Side-chain changes in a minibinder against a TonB-dependent receptor

The target is a TonB-dependent receptor from unclassified Flavobacteriales, or possibly one domain of it. Its binding site combines strands and loops and offers aromatic, aliphatic and acidic side chains.

Target sequence: MKQIALILTLVLSVSLFANNNNEKTLKLVNIKGKVVDTHETLTGVQVMVDNVPTTVYTDFDGNFIINNLTPGKHQLKFSLVAYENKVIEIDVENSQNIEVKLESK

Starting minibinder, 68 residues: SEREEILKLLLKIFEENKPEIRKLIKKDEGAAFYFMSKEFKKQNKDDNVDPRLVRKIIKEVIREAKNQ

In silico complex, binder last:
């Protein structure tokens, strides 16, 4: 019976295919961004990730980097004196660049 | 002038917190800026100051301190 041998071969192929996708990886991603208002880039903006205290701040060109993020959804909160706080959600898959605009109070 | 009053207070903040601010400047100028802006907000009594001018002068103070 040749059909039984063919079915068993197909089942084995499916099992091998399924097993090779179960790899344990530590994938961490870096996110770059810039914070602006209507007129200029904003220095010293505090960026809080997932409500955990962070020391990330925008530089003198308004740029920030968040290192070592796990893939998936993260919440970013932006704070600066005289500006409205802003919260965004990003879905991190790979390195990306974002631009965030703050509104003055 | 408004610029002179802002600078006077920012220099006072710098002198009052010199070791901390110098450490922040070496590590992260943005953090130094954040610290000085928060301190200025705490100590400044004049609600009419221009925040853009304050930010400009903070940058100048940090740049001068970095060049020393």
């Amino acid at each position: 019976m040749k059909q039984i041998a063919l079915i068993l071969t197909l089942v084995l192929s499916v099992s091998l295919f399924a097993n090779n996708n179960n790899e344990k990886t530590l994938k961490l991603v870096n996110i770059k961004g810039k914070v602006v208002d209507t007129h200029e880039t904003l220095t010293g903006v505090q960026v809080m990730v997932d409500n955990v205290p962070t020391t990330v701040y925008t530089d003198f060109d308004g740029n920030f980097i968040i290192n070592n993020l796990t893939p998936g959804k993260h919440q970013l909160k932006f704070s600066l004196v005289a500006y409205e706080n802003k919260v965004i959600e990003i879905d991190v898959e790979n390195s990306q660049n974002i631009e965030v605009k703050l509104e003055s109070k | 002038s408004e610029r002179e009053e802002i600078l006077k207070l920012l220099l006072k903040i710098f002198e009052e917190n010199k070791p901390e601010i110098r450490k922040l400047i070496k590590k992260d100028e943005g953090a130094a800026f954040y610290f000085m802006s928060k301190e200025f907000k705490k100590q400044n009594k004049d609600d009419n100051v221009d925040p853009r001018l304050v930010r400009k002068i903070i940058k100048e103070v940090i740049r001068e301190a970095k060049n020393q």

At the start, the binder's helix 2 lies against target Gly44, Gln46 and Tyr57 in the strands and Val81 in a loop. Helix 3 meets target loop residues His39, Glu40 and Tyr83, and both helices reach target Thr43 and Phe60. All structures and outcomes here are computed, not measured. Each design is made from and compared with the best one so far, called the template.

Relative to the starting template, would K12E be expected to raise or lower binding? Neither; it would likely leave binding unchanged. Binder position 12 is in helix 1 and makes no lasting target contact as lysine or glutamate, which may explain why reversing its charge matters so little. The template keeps Lys12.

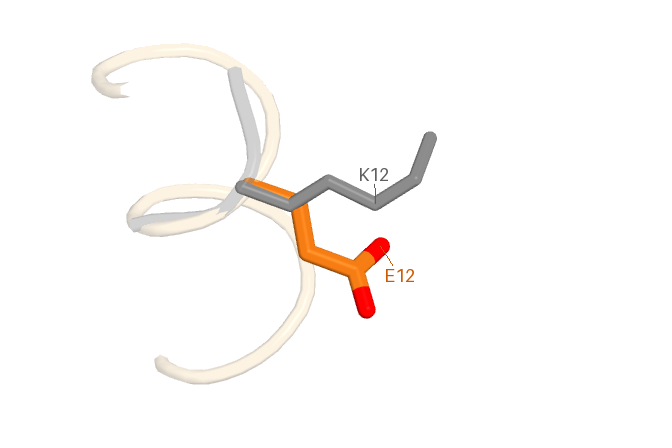
K12E has no target residue near enough to draw; in the close-ups, old side chains are gray, new ones orange and target residues blue. Only one of the repeated predictions is pictured each time, with dashes for its possible hydrogen bonds; the text goes by what most predictions agree on, which may be fewer bonds.

Is F33L/P51R predicted to be deleterious to binding? Yes, severely. In the template, binder Phe33 in helix 2 rests on target Thr43 and Gly44, while binder Pro51 in helix 3 grazes target Ala82. The variant cannot be placed reliably on the target. Losing a flat ring or adding a long, charged side chain could each be responsible.

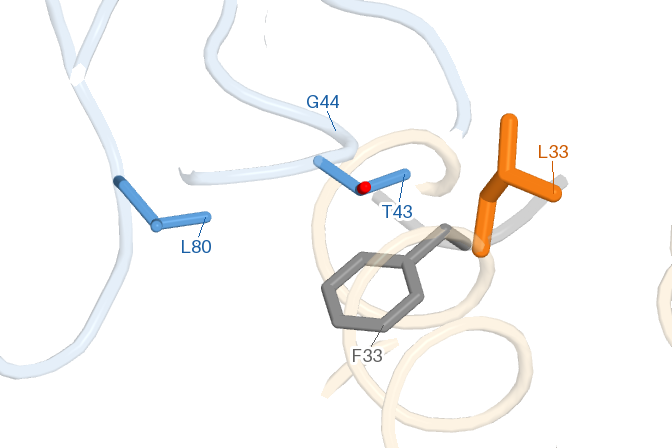
F33L is shown with target Thr43, Gly44 and Leu80.

Does F33H/S37L compromise predicted binding? It doesn't; it strengthens it, and this design becomes the template. Binder His33 keeps the contact with target Thr43 and trades Gly44 for Phe60. One turn along helix 2, Leu37 meets target Val81 as serine did, but offers more nonpolar surface, a plausible match for valine. Binder Lys38 eases away from that valine. Neither change can be credited alone.

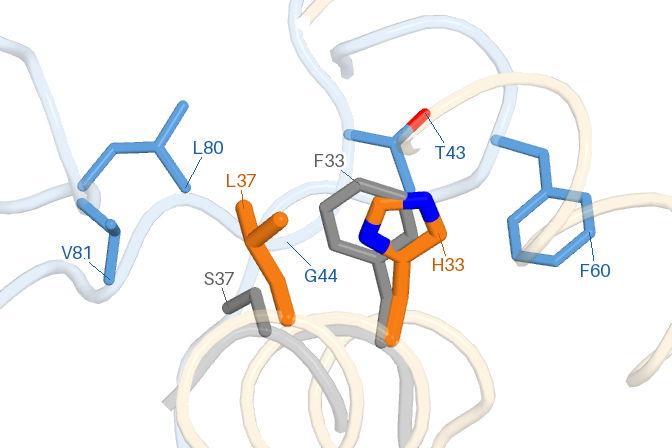
F33H/S37L is shown with target Thr43, Gly44, Phe60, Leu80 and Val81.

Is the I62V variant modelled as a poorer binder than the template? Yes, a poorer binder. Position 62 in helix 3 still touches target Phe60, but valine is one carbon smaller and probably covers the ring less well. Binder Lys59 also loses its hydrogen bond to target Thr43. Ile62 stays.

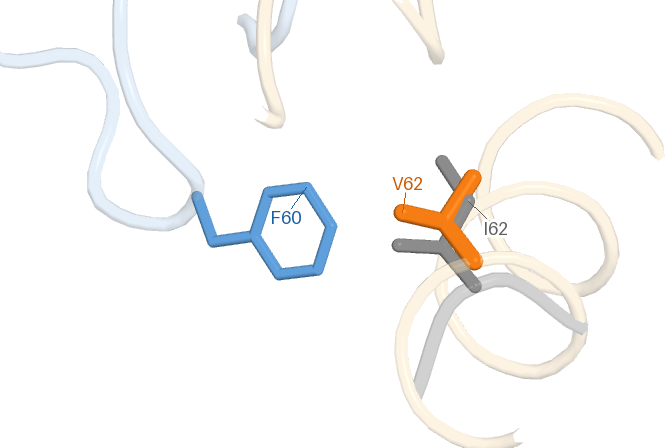
I62V is shown beside target Phe60.

Would H33Y be expected to raise or lower binding? Lower it, most likely, and by a lot. Binder Tyr33 lies against target Thr43 and Gly44, whereas histidine reached Thr43 and Phe60. Binder Leu37 gains contact with target Leu80, but that does not compensate. The longer, hydroxyl-tipped ring may fit this spot poorly.

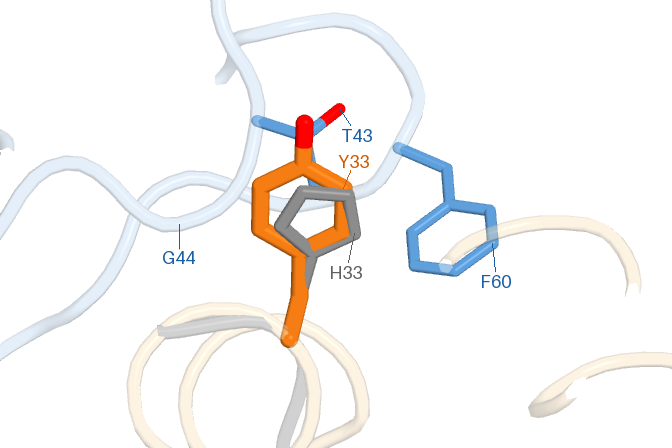
H33Y is shown with target Thr43, Gly44 and Phe60.

Is R55H deleterious to computed binding? Yes, highly deleterious. Binder Arg55 in helix 3 forms a salt bridge with target Glu40, and both hydrogen-bonds to and leans on target Tyr83. With histidine, no dependable bound arrangement emerges. Being shorter and mostly uncharged, it presumably cannot replace those interactions.

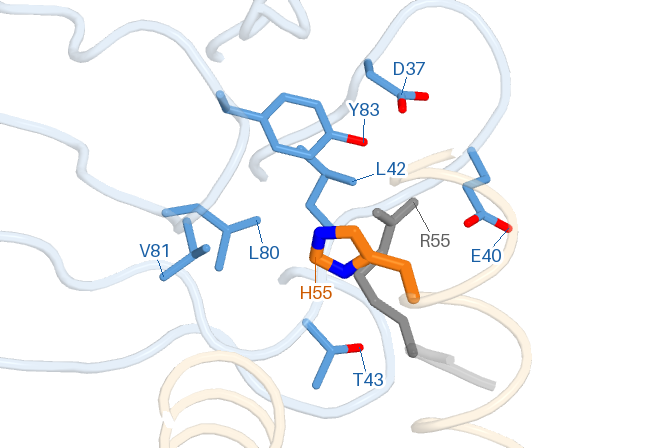
R55H is shown amid target residues including Asp37, Glu40 and Tyr83.

Is G30H/Y34E expected to compromise binding? Yes, badly. In the template's helix 2, Gly30 skims target Gly44, Tyr57 and Thr58, and binder Tyr34 covers target Gly44, Gln46 and Tyr57. The variant's placement is uncertain. Histidine may crowd a gap that suits glycine, or glutamate may be a poor substitute for an aromatic ring.

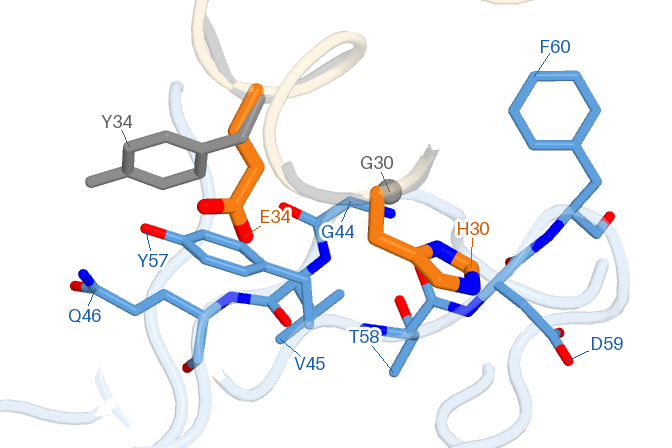
G30H/Y34E is overlaid on the template's pose, near target Gly44, Gln46, Tyr57 and Thr58.

Is the D28N variant predicted to be a poorer binder? No, an equivalent one, so the template stands. Asp28, in a binder loop, only brushes target Thr55 and Tyr57, and asparagine brushes just Tyr57. The negative charge seems dispensable at this edge of the interface.

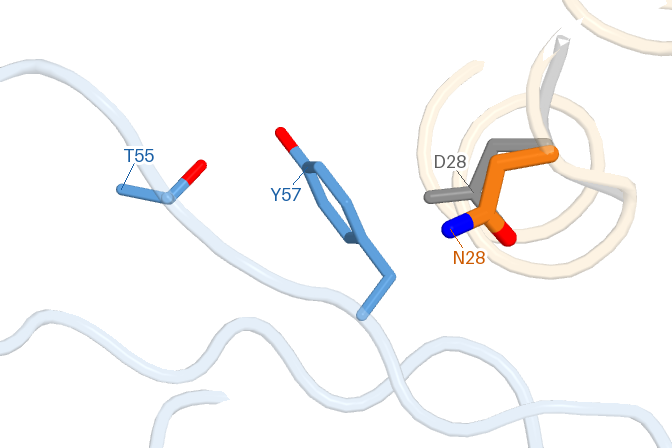
D28N is shown with target Thr55 and Tyr57.

Would I62K be expected to raise or lower binding? Most likely lower it, sharply. Binder Ile62 sits against target Phe60, and the lysine variant finds no convincing position on the target. Together with the valine result, this suggests that the ring needs a nonpolar partner of sufficient bulk.

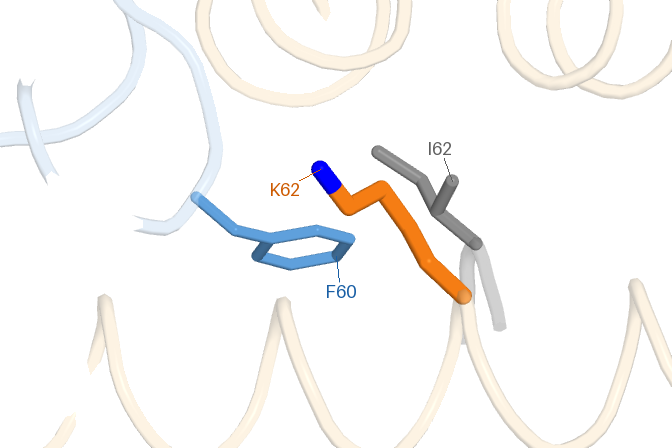
I62K is shown next to target Phe60.

Is H33F/K41E deleterious to modelled binding? No, it is neutral, and it is not carried forward. Binder Phe33 touches target Thr43 and Gly44 instead of Thr43 and Phe60, and binder Leu37 picks up target Leu80. Glu41 in helix 2 leans on target Val81 just as lysine did. Unless the two changes offset each other, phenylalanine is acceptable at 33. Tyrosine makes the same contacts, so its hydroxyl is a likelier cause of its poor showing than the lost Phe60 contact.

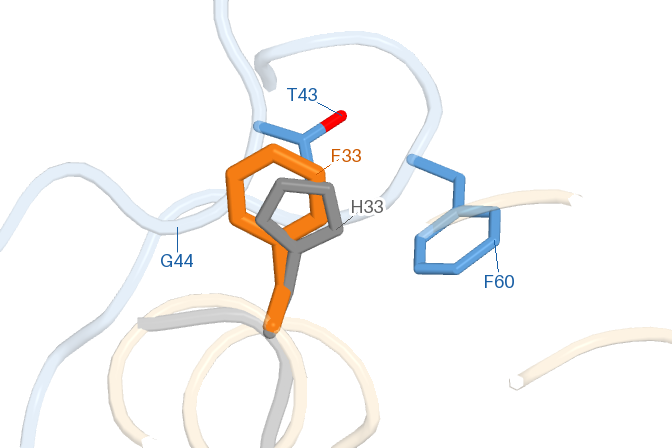
H33F is shown with target Thr43, Gly44 and Phe60.

Does Q43R compromise binding? No, binding is predicted to be intact. Neither glutamine nor arginine at this helix 2 position keeps in touch with the target, so the added charge apparently has no partner. The template retains Gln43.

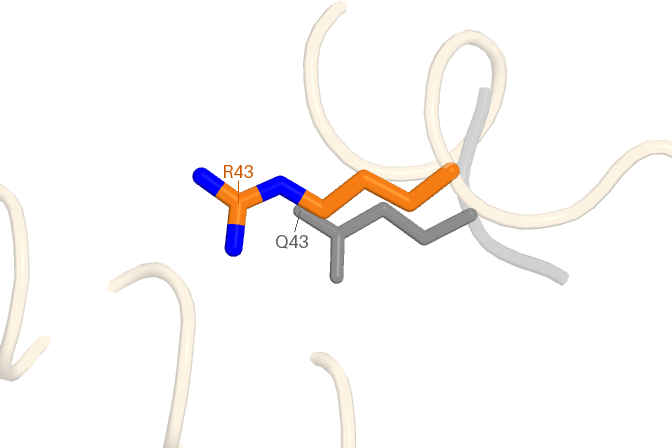
Q43R is shown with no target residue close enough to draw.

Is the K38E variant expected to be a poorer binder than the template? No, a better one, and it becomes the new template. Position 38 in helix 2 makes only glancing contact with target Val81 before and after, so the contacts do not explain the gain.

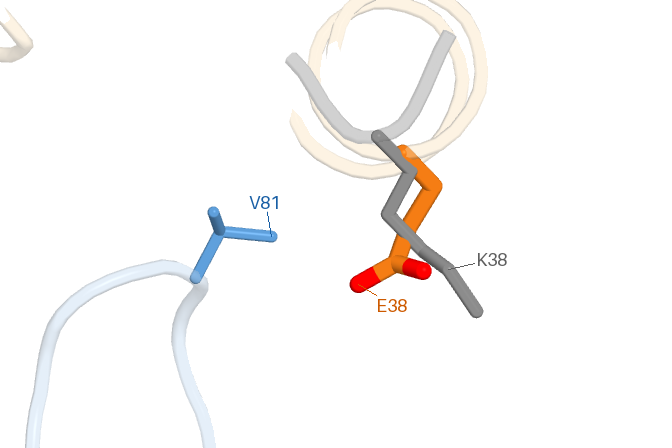
K38E is shown near target Val81.

Would G30D/Y34E be expected to raise or lower binding? Lower it greatly, most likely. Binder Gly30 and Tyr34 face the target strands around Gly44 and Tyr57, and with acids at both positions the model settles on no trustworthy complex. Burying charge there is probably costly. Y34E is shared with the earlier pair, but both pairs also remove the glycine, so the cause remains open.

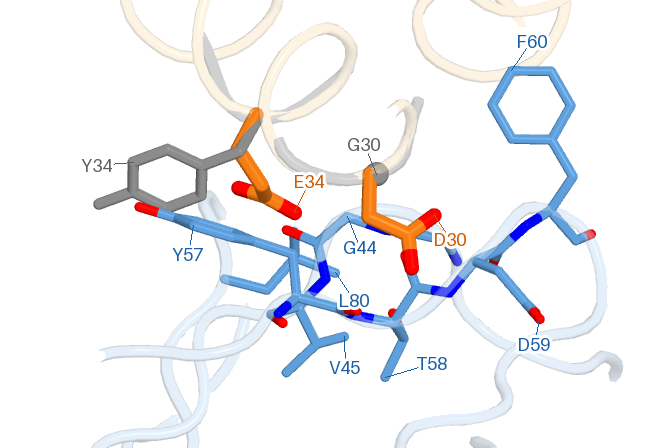
G30D/Y34E is overlaid on the template's pose, near target Gly44, Tyr57, Thr58 and Asp59.

Is R55N predicted to be deleterious? Yes, strongly. Binder Asn55 hardly reaches target Tyr83, and arginine's hydrogen bond to it and salt bridge to target Glu40 are gone. Binder Arg52 also loses the salt bridges it makes in the template with target Asp37 and Glu40, while binder His33 gains contact with target Gly44. A short polar side chain seems unable to hold helix 3 against this acidic loop.

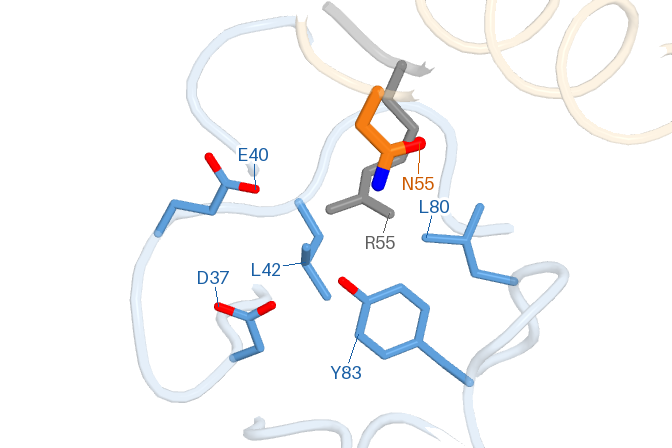
R55N is shown with target Asp37, Glu40, Leu42, Leu80 and Tyr83.

Does Y34H compromise computed binding? It doesn't; it strengthens it, and His34 joins the template. Like tyrosine, the binder's histidine lies against target Gly44 and Tyr57, though in this model it misses Gln46. It adds a hydrogen bond to the backbone of target Gly44. The gain plausibly comes from keeping a flat ring while bringing a ring nitrogen within reach of that backbone.

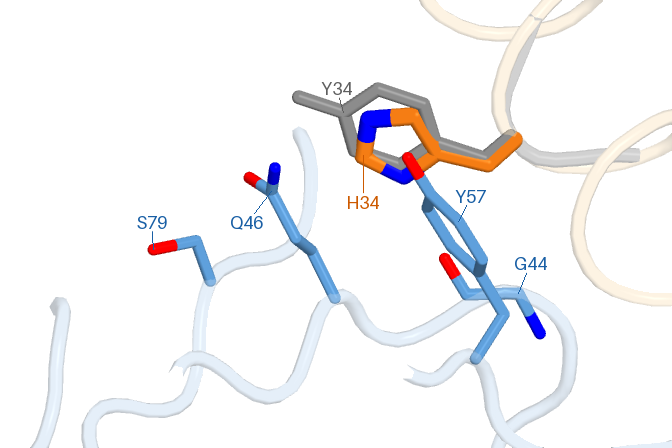
Y34H is shown with target Gly44, Gln46, Tyr57 and Ser79.

Is the P51Y variant modelled as a poorer binder? No, it is a better binder, and the change is kept. Binder Pro51 scarcely reaches target Ala82, whereas tyrosine settles against both Val81 and Ala82. Binder Glu38 gives up its contact with that valine. The broad ring probably helps by covering more of this nonpolar loop.

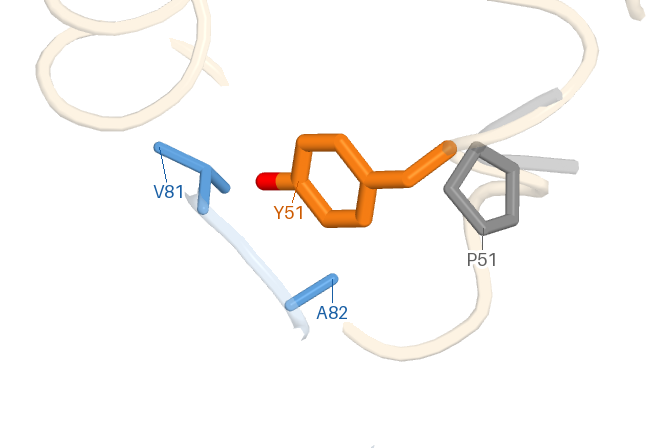
P51Y is shown with target Val81 and Ala82.

Would K59T be expected to raise or lower binding? Neither, most likely, and Lys59 stays. This helix 3 lysine hydrogen-bonds to target Thr43 and lies along Thr43 and Phe60. Threonine keeps only the Phe60 contact, which suggests that the hydrogen bond adds little, and that its loss is not the main trouble with I62V.

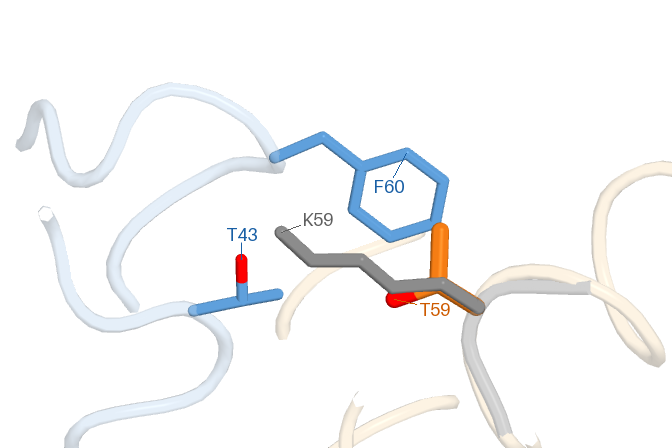
K59T is shown with target Thr43 and Phe60.

Is R55P deleterious to predicted binding? Yes, very. Binder Pro55 loses arginine's hold on target Glu40 and Tyr83 and merely grazes Val81. The binder shifts, and its His34 loses the hydrogen bond to target Gly44 along with its packing against Gly44 and Gln46. A new hydrogen bond from binder Glu29 to the target Phe60 backbone and a salt bridge from binder Lys56 to target Glu40 do not make up for this. Proline may also distort helix 3.

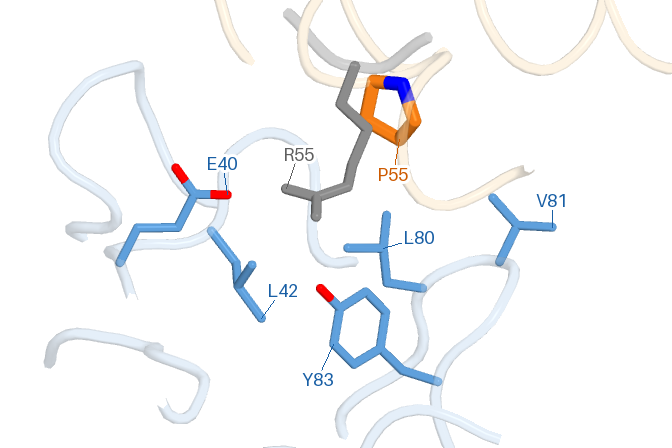
R55P is shown with target Glu40, Leu42, Leu80, Val81 and Tyr83.

The best design overall carries F33H/Y34H/S37L/K38E/P51Y. It is predicted to bind far better than the start, and its interface is modelled with confidence.

Final sequence: SEREEILKLLLKIFEENKPEIRKLIKKDEGAAHHFMLEEFKKQNKDDNVDYRLVRKIIKEVIREAKNQ

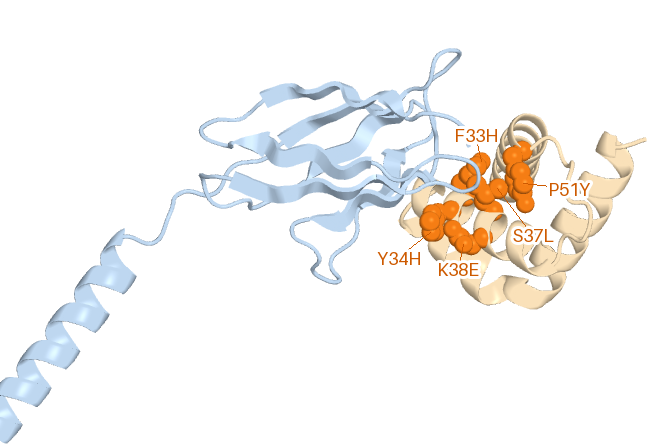
The whole final complex is shown with the target pale blue, the binder pale orange and the side chains that differ from the start as orange spheres.

Against this target, the predictions favor a long, positive arginine at binder position 55 to engage target Glu40 and Tyr83, with binder Arg52 alongside pairing with target Asp37 and Glu40. They favor a bulky nonpolar Ile62 on the binder against target Phe60, and a compact, hydrogen-bonding ring, binder His34, over target Gly44 and Tyr57. The target's Leu80 to Ala82 loop appears to reward nonpolar cover, supplied by binder Tyr51 and perhaps Leu37. Binder position 33 suits histidine and probably phenylalanine, and glutamate is preferred to lysine at 38 for reasons that remain unclear.

The predictions argue against replacing binder Arg55, shrinking or charging position 62, putting tyrosine at 33, or combining Leu33 with Arg51. They also disfavor replacing binder Gly30 while placing an acid at 34. The changes tried at binder positions 12, 28, 43 and 59 make little predicted difference.